Engineer: The site on this target, a rubrerythrin diiron-binding domain-containing protein from Bacillota, is mostly helical and mixes greasy side chains with charged ones. How does a nanobody cover the former without stranding the latter?

The target sequence: MYGYMTYTVTPAQLLKAMRGEAEARKYYKQLISMAPNEKEADIIEHFYEDETKHLSKFRMLFEMITGKEPELKNIKSPDFGSYVEGIEQALLDELEAYEFYRDIYLSGNNPLVRDIFLEAFTDENEHAAHLNYLYTKEK

The starting nanobody: EVQLVESGGGLVQPGRSLTLSCAASGFTVSKASIGWYRQAPGKQRELVAAIISGLAMYADSVKGRFTISRDNAKNSIYLQMNSLRPEDTALYYCAAIPDSDPDNKYWGQGTQVTVSS

The predicted pose of the binder on its target:
């Protein structure tokens, strides 16, 4: 078991993470276009920027681990009827991503993987807090 | 416009050292994942060193011999290559994935390193 593993994240976990980030970027772009004012749009723009950053870092990490470019096909488009519905769904998705990323962080001692996923899961938790604020405000 | 310009390649004897430089413009190197790739004749391009979130990683073939670094003030990326071997002969490329642009990897034009007697 030991001796053949140099990383604490698998290519499959990274692909799942990257798909989630790409889908979240599209999701937040749509929410920004539906936001009722600039203040709420600016809050969501910050989420979009963070998801974009995560995707960039996961891409090069994937290549270092596998020697290959990731293939991300058929990224799902968001499908929600209202801004408030979209905020609630995003909140729940962020909490799920938070747990997924934290489990990767906790699973090993590779310092690069830990730093990348620490940043990612703390960003996701921050997003969840802001999404709950937005949900409460607009519900 | 994103640009990466490598320099510092050349002909060196085995066991010697060489430093490659890469000047970046159009993005901030501290807000990107950056790497050095190489392509030997007849082989696929391979990532040999990267900085992601401020931490360096290396391919096994260069660990302990190569050091990647960046200089945020000069917006530049470096590769220190020590104990060079003939197998390190390749065209070396600087590349980056900016935090703001995950769908695009930007490349320099490459600088040749030749290690021979």
């Amino acid at each position: 078991m030991y001796g053949y593993m140099t990383y604490t994240v698998t290519p499959a976990q990274l692909l799942k993470a990257m798909r989630g980030e790409a889908e979240a970027r599209k999701y937040y772009k749509q929410l920004i276009s539906m936001a009722p004012n600039e203040k709420e749009a600016d809050i969501i723009e910050h989420f979009y920027e963070d998801e974009t950053k995560h995707l960039s870092k996961f891409r090069m990490l994937f290549e270092m681990i596998t020697g290959k470019e990731p293939e991300l096909k058929n990224i799902k488009s968001p499908d929600f009827g209202s801004y408030v519905e979209g905020i609630e769904q995003a909140l729940l998705d962020e909490l799920e991503a938070y747990e997924f990323y934290r489990d990767i962080y906790l699973s090993g001692n590779n310092p690069l993987v830990r730093d990348i996923f620490l940043e990612a899961f703390t960003d996701e938790n921050e997003h969840a807090a802001h999404l709950n604020y937005l949900y409460t405000k607009e519900k | 416009e994103v640009q990466l310009v490598e320099s510092g390649g050349g002909l060196v004897q085995p066991g010697r050292s060489l430093t490659l430089s890469c000047a970046a413009s159009g993005f901030t190197v501290s807000k990107a994942s950056i790497g050095w790739y190489r392509q030997a004749p007849g082989k696929q391009r391979e990532l040999v060193a990267a900085i992601i979130s401020g931490l360096a990683m290396y391919a096994d073939s260069v660990k302990g011999r190569f050091t990647i670094s960046r200089d945020n003030a000069k917006n530049s990326i470096y590769l220190q290559m020590n104990s060079l071997r003939p197998e390190d002969t390749a065209l070396y490329y600087c590349a980056a994935i900016p935090d703001s642009d995950p769908d695009n990897k930007y490349w320099g034009q490459g600088t040749q390193v030749t290690v021979s007697s």

Analyst: We can compare each step with the baseline, the best design up to that point. All structures and changes in binding here are computed, not measured.

Engineer: Take K105H. Binder Lys105, in CDR3, forms salt bridges with target Glu63 and Glu69 but sits near the like charge of Arg59.

Analyst: It ranks far worse, and the binder can no longer be placed reliably. Histidine is shorter and mostly neutral, so it probably cannot sustain those bridges.

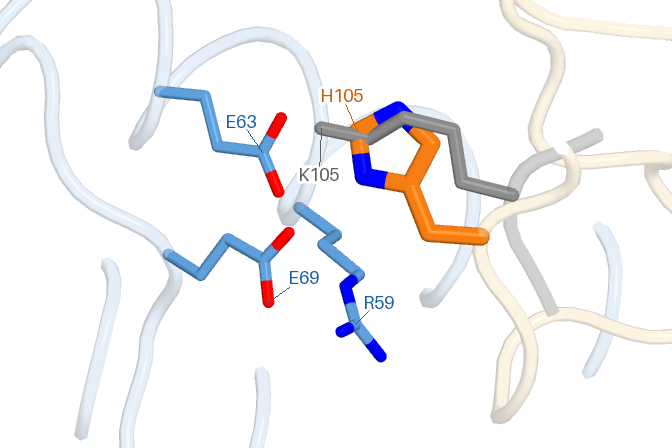
K105H beside target Arg59, Glu63 and Glu69, with the old side chain gray, the new one orange and target residues blue. The close-ups each come from a single predicted structure, whose polar contacts are dashed; the description keeps to bonds found in a majority of the models.

Engineer: What about S33G with I52F? Binder Ser33 in CDR1 rests on target Met60, while Ile52 in CDR2 contacts target Lys57, Met60, Leu61, Leu112 and Ile116.

Analyst: The pair is predicted to bind far worse. Gly33 only grazes Met60, Phe52 loses Lys57 and Leu61, and contacts disappear elsewhere. The ring may be too bulky, though glycine could share the blame.

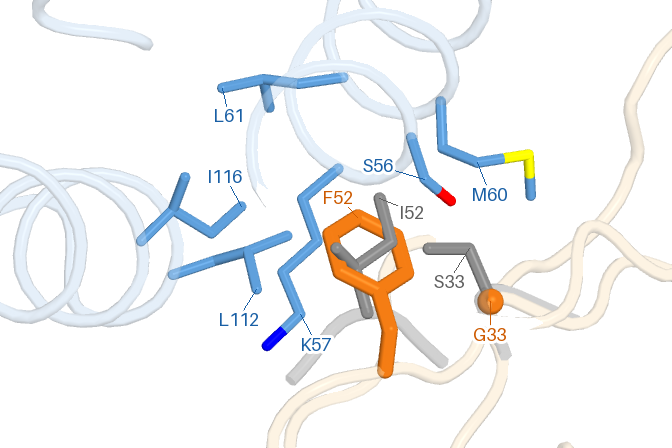
S33G and I52F with target Lys57, Met60, Leu61, Leu112 and Ile116.

Engineer: And S33E with P102Q? Besides Ser33 on Met60, this changes CDR3's Pro102, which lies against target Arg25, Thr52, Leu55 and Ser56, its backbone hydrogen-bonded to Arg59.

Analyst: That is inferior by the score. Glu33 gains a salt bridge to target Lys57, but Gln102 trades proline's contacts for target Lys53. The lost packing may outweigh the bridge, though the replacements are not separated.

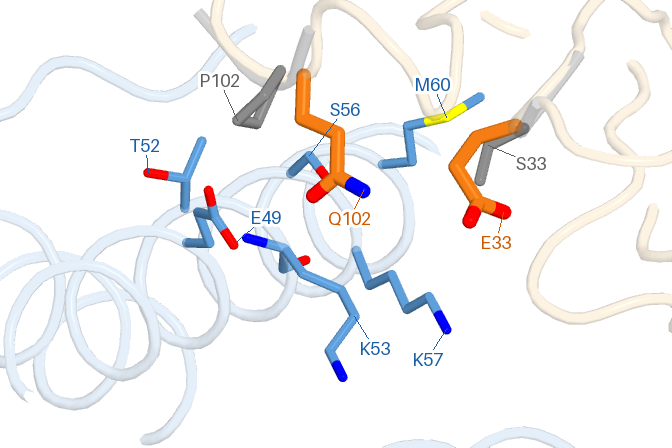
S33E and P102Q near target Lys53, Lys57 and Met60, with the old binder laid onto the new pose.

Engineer: How does I97Y fare? Ile97 in CDR3 lies across target Ser56, Arg59 and Met60.

Analyst: It is expected to reduce affinity. Tyrosine keeps those contacts and hydrogen-bonds to target Glu63, but binder Tyr37, Ile52 and Pro98 each lose an interaction. Accommodating the ring seems to disturb the surrounding fit.

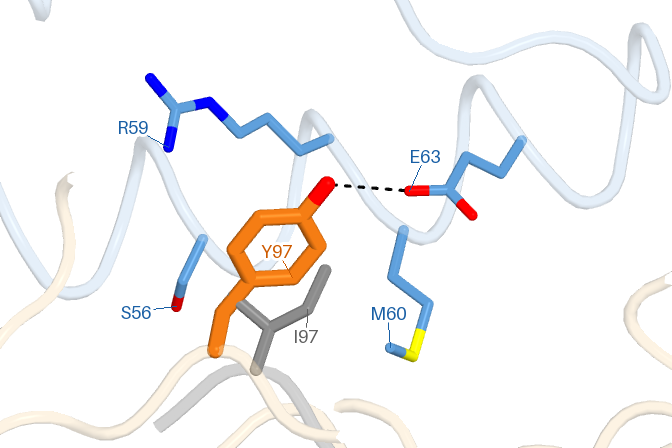
I97Y with target Ser56, Arg59, Met60 and Glu63.

Engineer: Consider I52L with P102R, changing the isoleucine on the target's Met60 patch and the proline against its Arg25 and Leu55.

Analyst: This step ranks far worse. Leu52 loses target Leu61 and Leu112. Arg102 reaches target Lys53 and the Glu49 backbone, but retains only Thr52 of proline's partners. Shape probably matters at one or both positions.

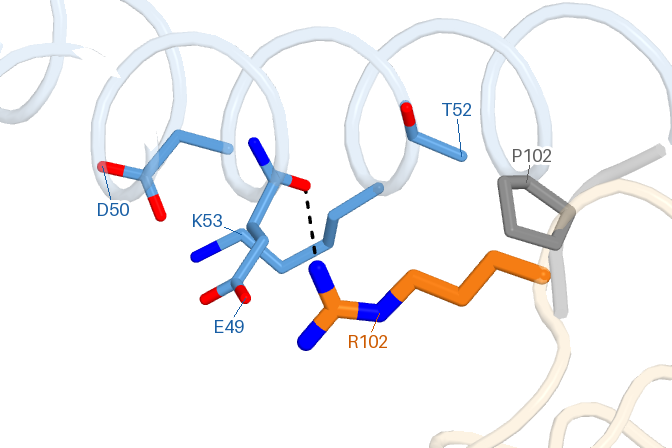
P102R near target Glu49, Thr52 and Lys53, with the old binder laid onto the new pose.

Engineer: What about S33A with S53N? Binder Ser33 touches target Met60, and Ser53 in CDR2 hydrogen-bonds to target Lys57.

Analyst: Together they are expected to enhance affinity, and both enter the baseline. Ala33 stays on Met60, while Asn53 lies against Lys57 and hydrogen-bonds to it and to target Asp115 and Glu119. Binder Ile52 loses Leu61. Alanine may suit its greasy neighbor, and an amide can both donate and accept hydrogen bonds, so either could explain the gain.

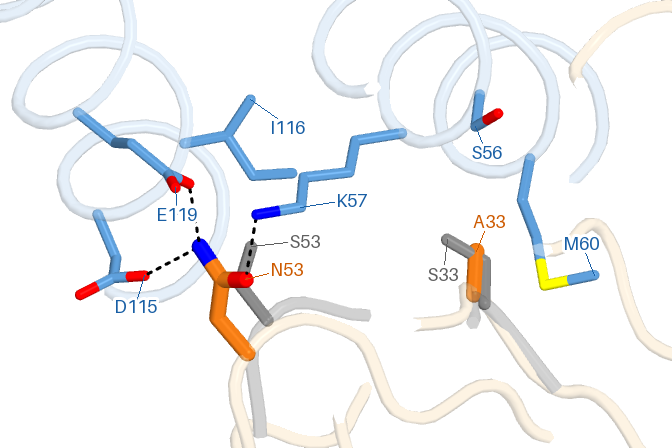
S33A and S53N with target Lys57, Met60, Asp115 and Glu119.

Engineer: And L55G? Leu55 in CDR2 leans on target Leu112 and Asp115.

Analyst: It ranks about the same, so leucine stays. Glycine merely brushes Leu112, suggesting that the lost packing contributes little.

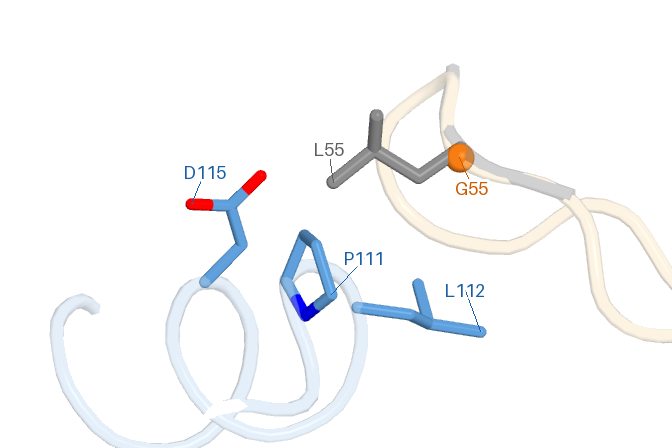
L55G with target Pro111, Leu112 and Asp115.

Engineer: What does D101L do? Asp101 in CDR3 only skims target Thr52 and Ser56.

Analyst: It is predicted to bind far worse. Leu101 hardly meets Thr52, while binder Tyr37, Asn53 and Leu55 lose interactions. The residue's own contacts don't explain this; perhaps aspartate supports the loop's shape.

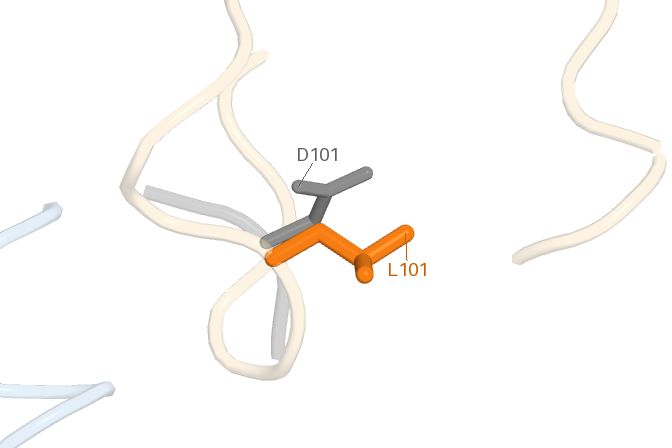
D101L, with no target residue close enough to draw.

Engineer: Take M57F with P102K. Met57 in CDR2 contacts target Tyr7, Leu61, Met64 and Leu112, and binder Pro102 still sits against target Arg25, Thr52, Leu55 and Ser56.

Analyst: The result is far inferior by the score, with no dependable pose to inspect. Losing proline is a plausible cause, but phenylalanine might also crowd its neighbors.

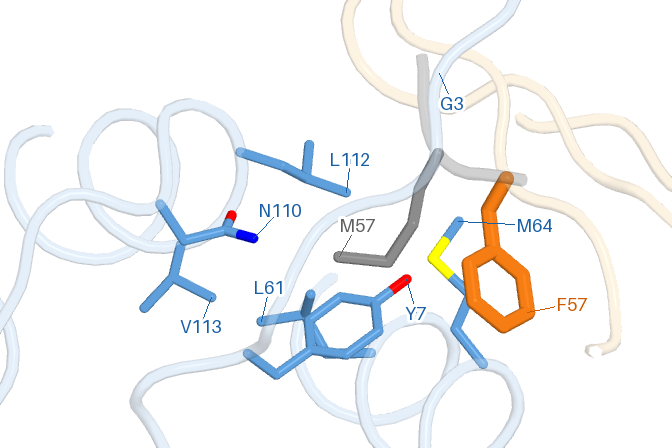
M57F with target Tyr7, Leu61, Met64 and Leu112.

Engineer: How about D103Q? Asp103 in CDR3 forms a salt bridge with target Arg25.

Analyst: That is expected to reduce affinity sharply. Gln103 settles against target Thr52, and binder Pro98 and Asp99 lose backbone hydrogen bonds to target Ser56 and Lys53. The charge may help position the loop.

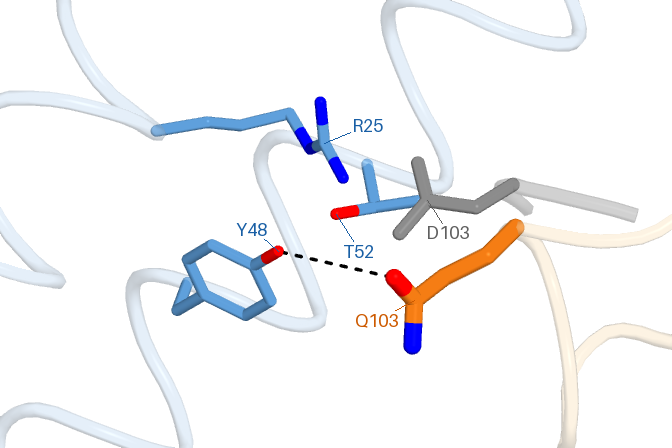
D103Q near target Arg25, Tyr48 and Thr52, with the old binder laid onto the new pose.

Engineer: And P98L? Pro98 in CDR3 hydrogen-bonds through its backbone to target Ser56.

Analyst: It is predicted to bind better and joins the baseline. Leu98 keeps the same bond and adds nothing, so contacts don't account for the gain. Releasing proline's backbone constraint might let the loop settle more comfortably.

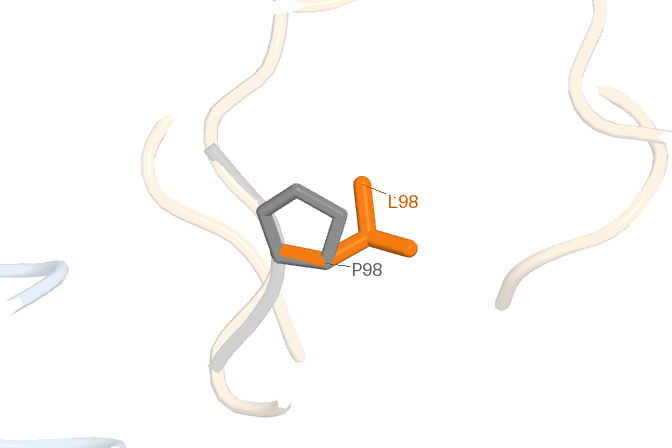
P98L, with no target residue close enough to draw.

Engineer: What of I52F with A95G? Binder Ile52 now touches target Lys57, Met60, Leu112 and Ile116, while Ala95 in CDR3 grazes Met60.

Analyst: This ranks far worse. Phe52 exchanges Lys57 for target Leu61, Gly95 still grazes Met60, and binder Asn53 loses its bond to Glu119. The ring again looks ill-fitting, although glycine could also loosen the loop's base.

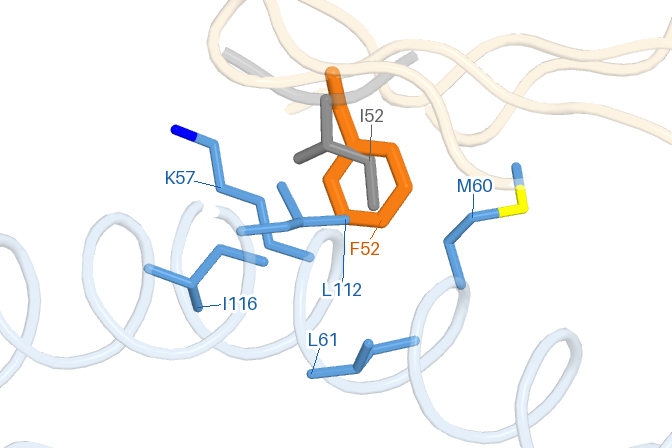
I52F with target Lys57, Met60, Leu61, Leu112 and Ile116.

Engineer: Consider A50N. Ala50 in CDR2 sits against target Met60.

Analyst: By the score, it is inferior. Asn50 touches target Met60 and Met64, but binder Ile52 comes off Met60. A larger, polar group probably intrudes on this greasy patch.

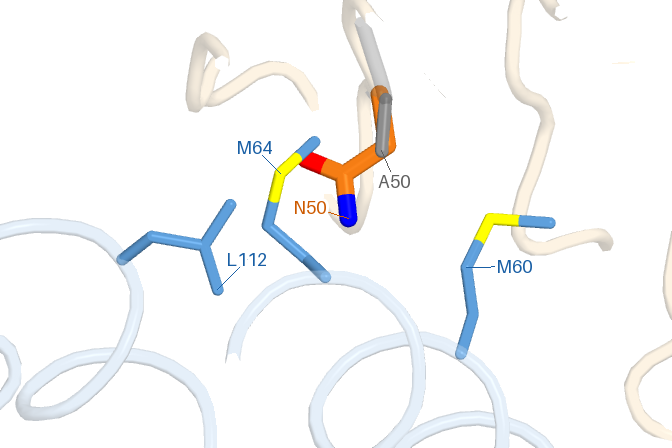
A50N with target Met60, Met64 and Leu112.

Engineer: What about N53S with M57A? Binder Asn53 bonds to target Lys57, Asp115 and Glu119, and Met57 covers target Tyr7, Leu61, Met64 and Leu112.

Analyst: Predicted binding is about unchanged, and the baseline stands. Ser53 bonds only to Lys57, and Ala57 touches only Met64. Unless the replacements offset each other, the lost contacts matter little, which cautions against crediting Asn53 alone for the earlier gain.

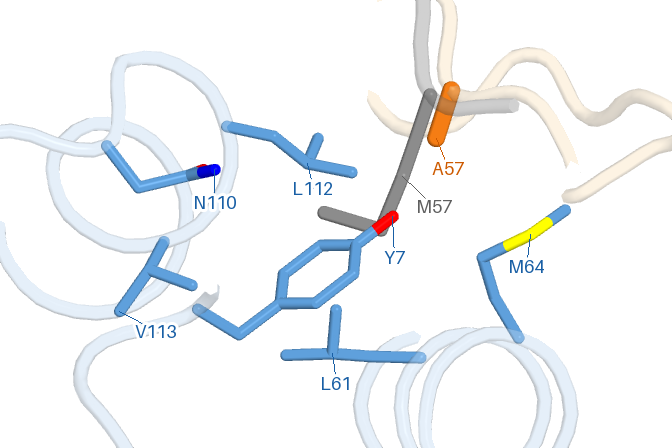
M57A with target Tyr7, Leu61, Met64 and Leu112.

Engineer: And S100T? Ser100 in CDR3 scarcely reaches target Thr52.

Analyst: It ranks about level, so serine stays. Threonine makes the same marginal contact, presumably leaving its extra methyl little to do.

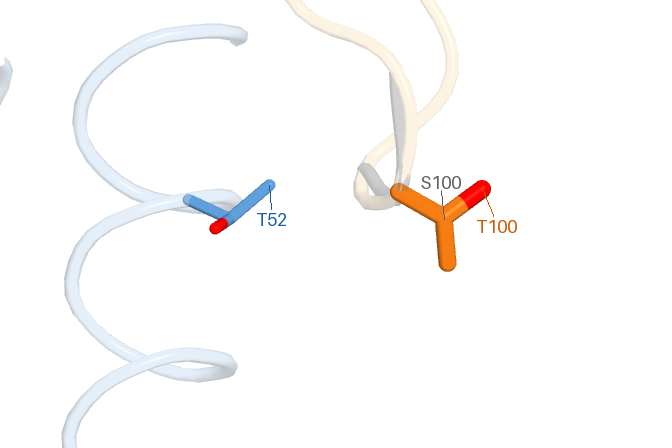
S100T with target Thr52.

Engineer: How does Y58L fare? Tyr58 in CDR2 lightly brushes target Tyr7 and Met64.

Analyst: Expected affinity is much the same, and tyrosine is kept. Leucine brushes the same residues, suggesting a peripheral position.

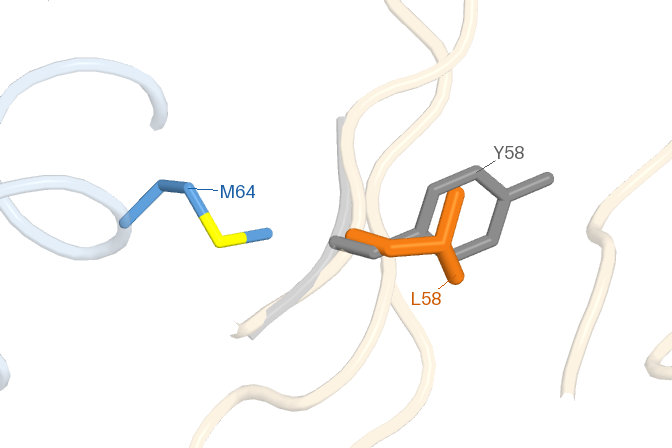
Y58L with target Met64.

Engineer: Which design comes out best overall?

Analyst: The one carrying S33A, S53N and P98L. It ranks far better than the start, and its interface is predicted with confidence.

Its sequence: EVQLVESGGGLVQPGRSLTLSCAASGFTVSKAAIGWYRQAPGKQRELVAAIINGLAMYADSVKGRFTISRDNAKNSIYLQMNSLRPEDTALYYCAAILDSDPDNKYWGQGTQVTVSS

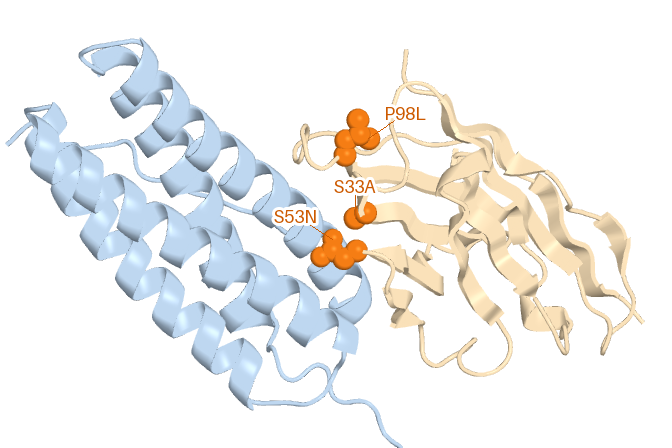
The final complex, with the target pale blue, the binder pale orange and side chains that differ from the start as orange spheres.

Engineer: So what does this target want from a binder?

Analyst: The predictions favor compact nonpolar side chains around target Met60: binder Ala33, Ala50, Ile52 and Ile97, flanked by framework Tyr37 and Leu47 on target Glu63. At the charged rim, they favor binder Lys105 facing target Glu63 and Glu69, and a small hydrogen-bonding residue at binder position 53 facing Lys57.

In CDR3 they favor Leu98, Asp101, Asp103 and probably Pro102, although Asp103's salt bridge is not among the final contacts and Pro102 is never replaced alone. Binder positions 55, 58 and 100 appear tolerant. The predictions argue against adding bulk around Met60, removing those CDR3 charges, or assuming that more contacts make a better design.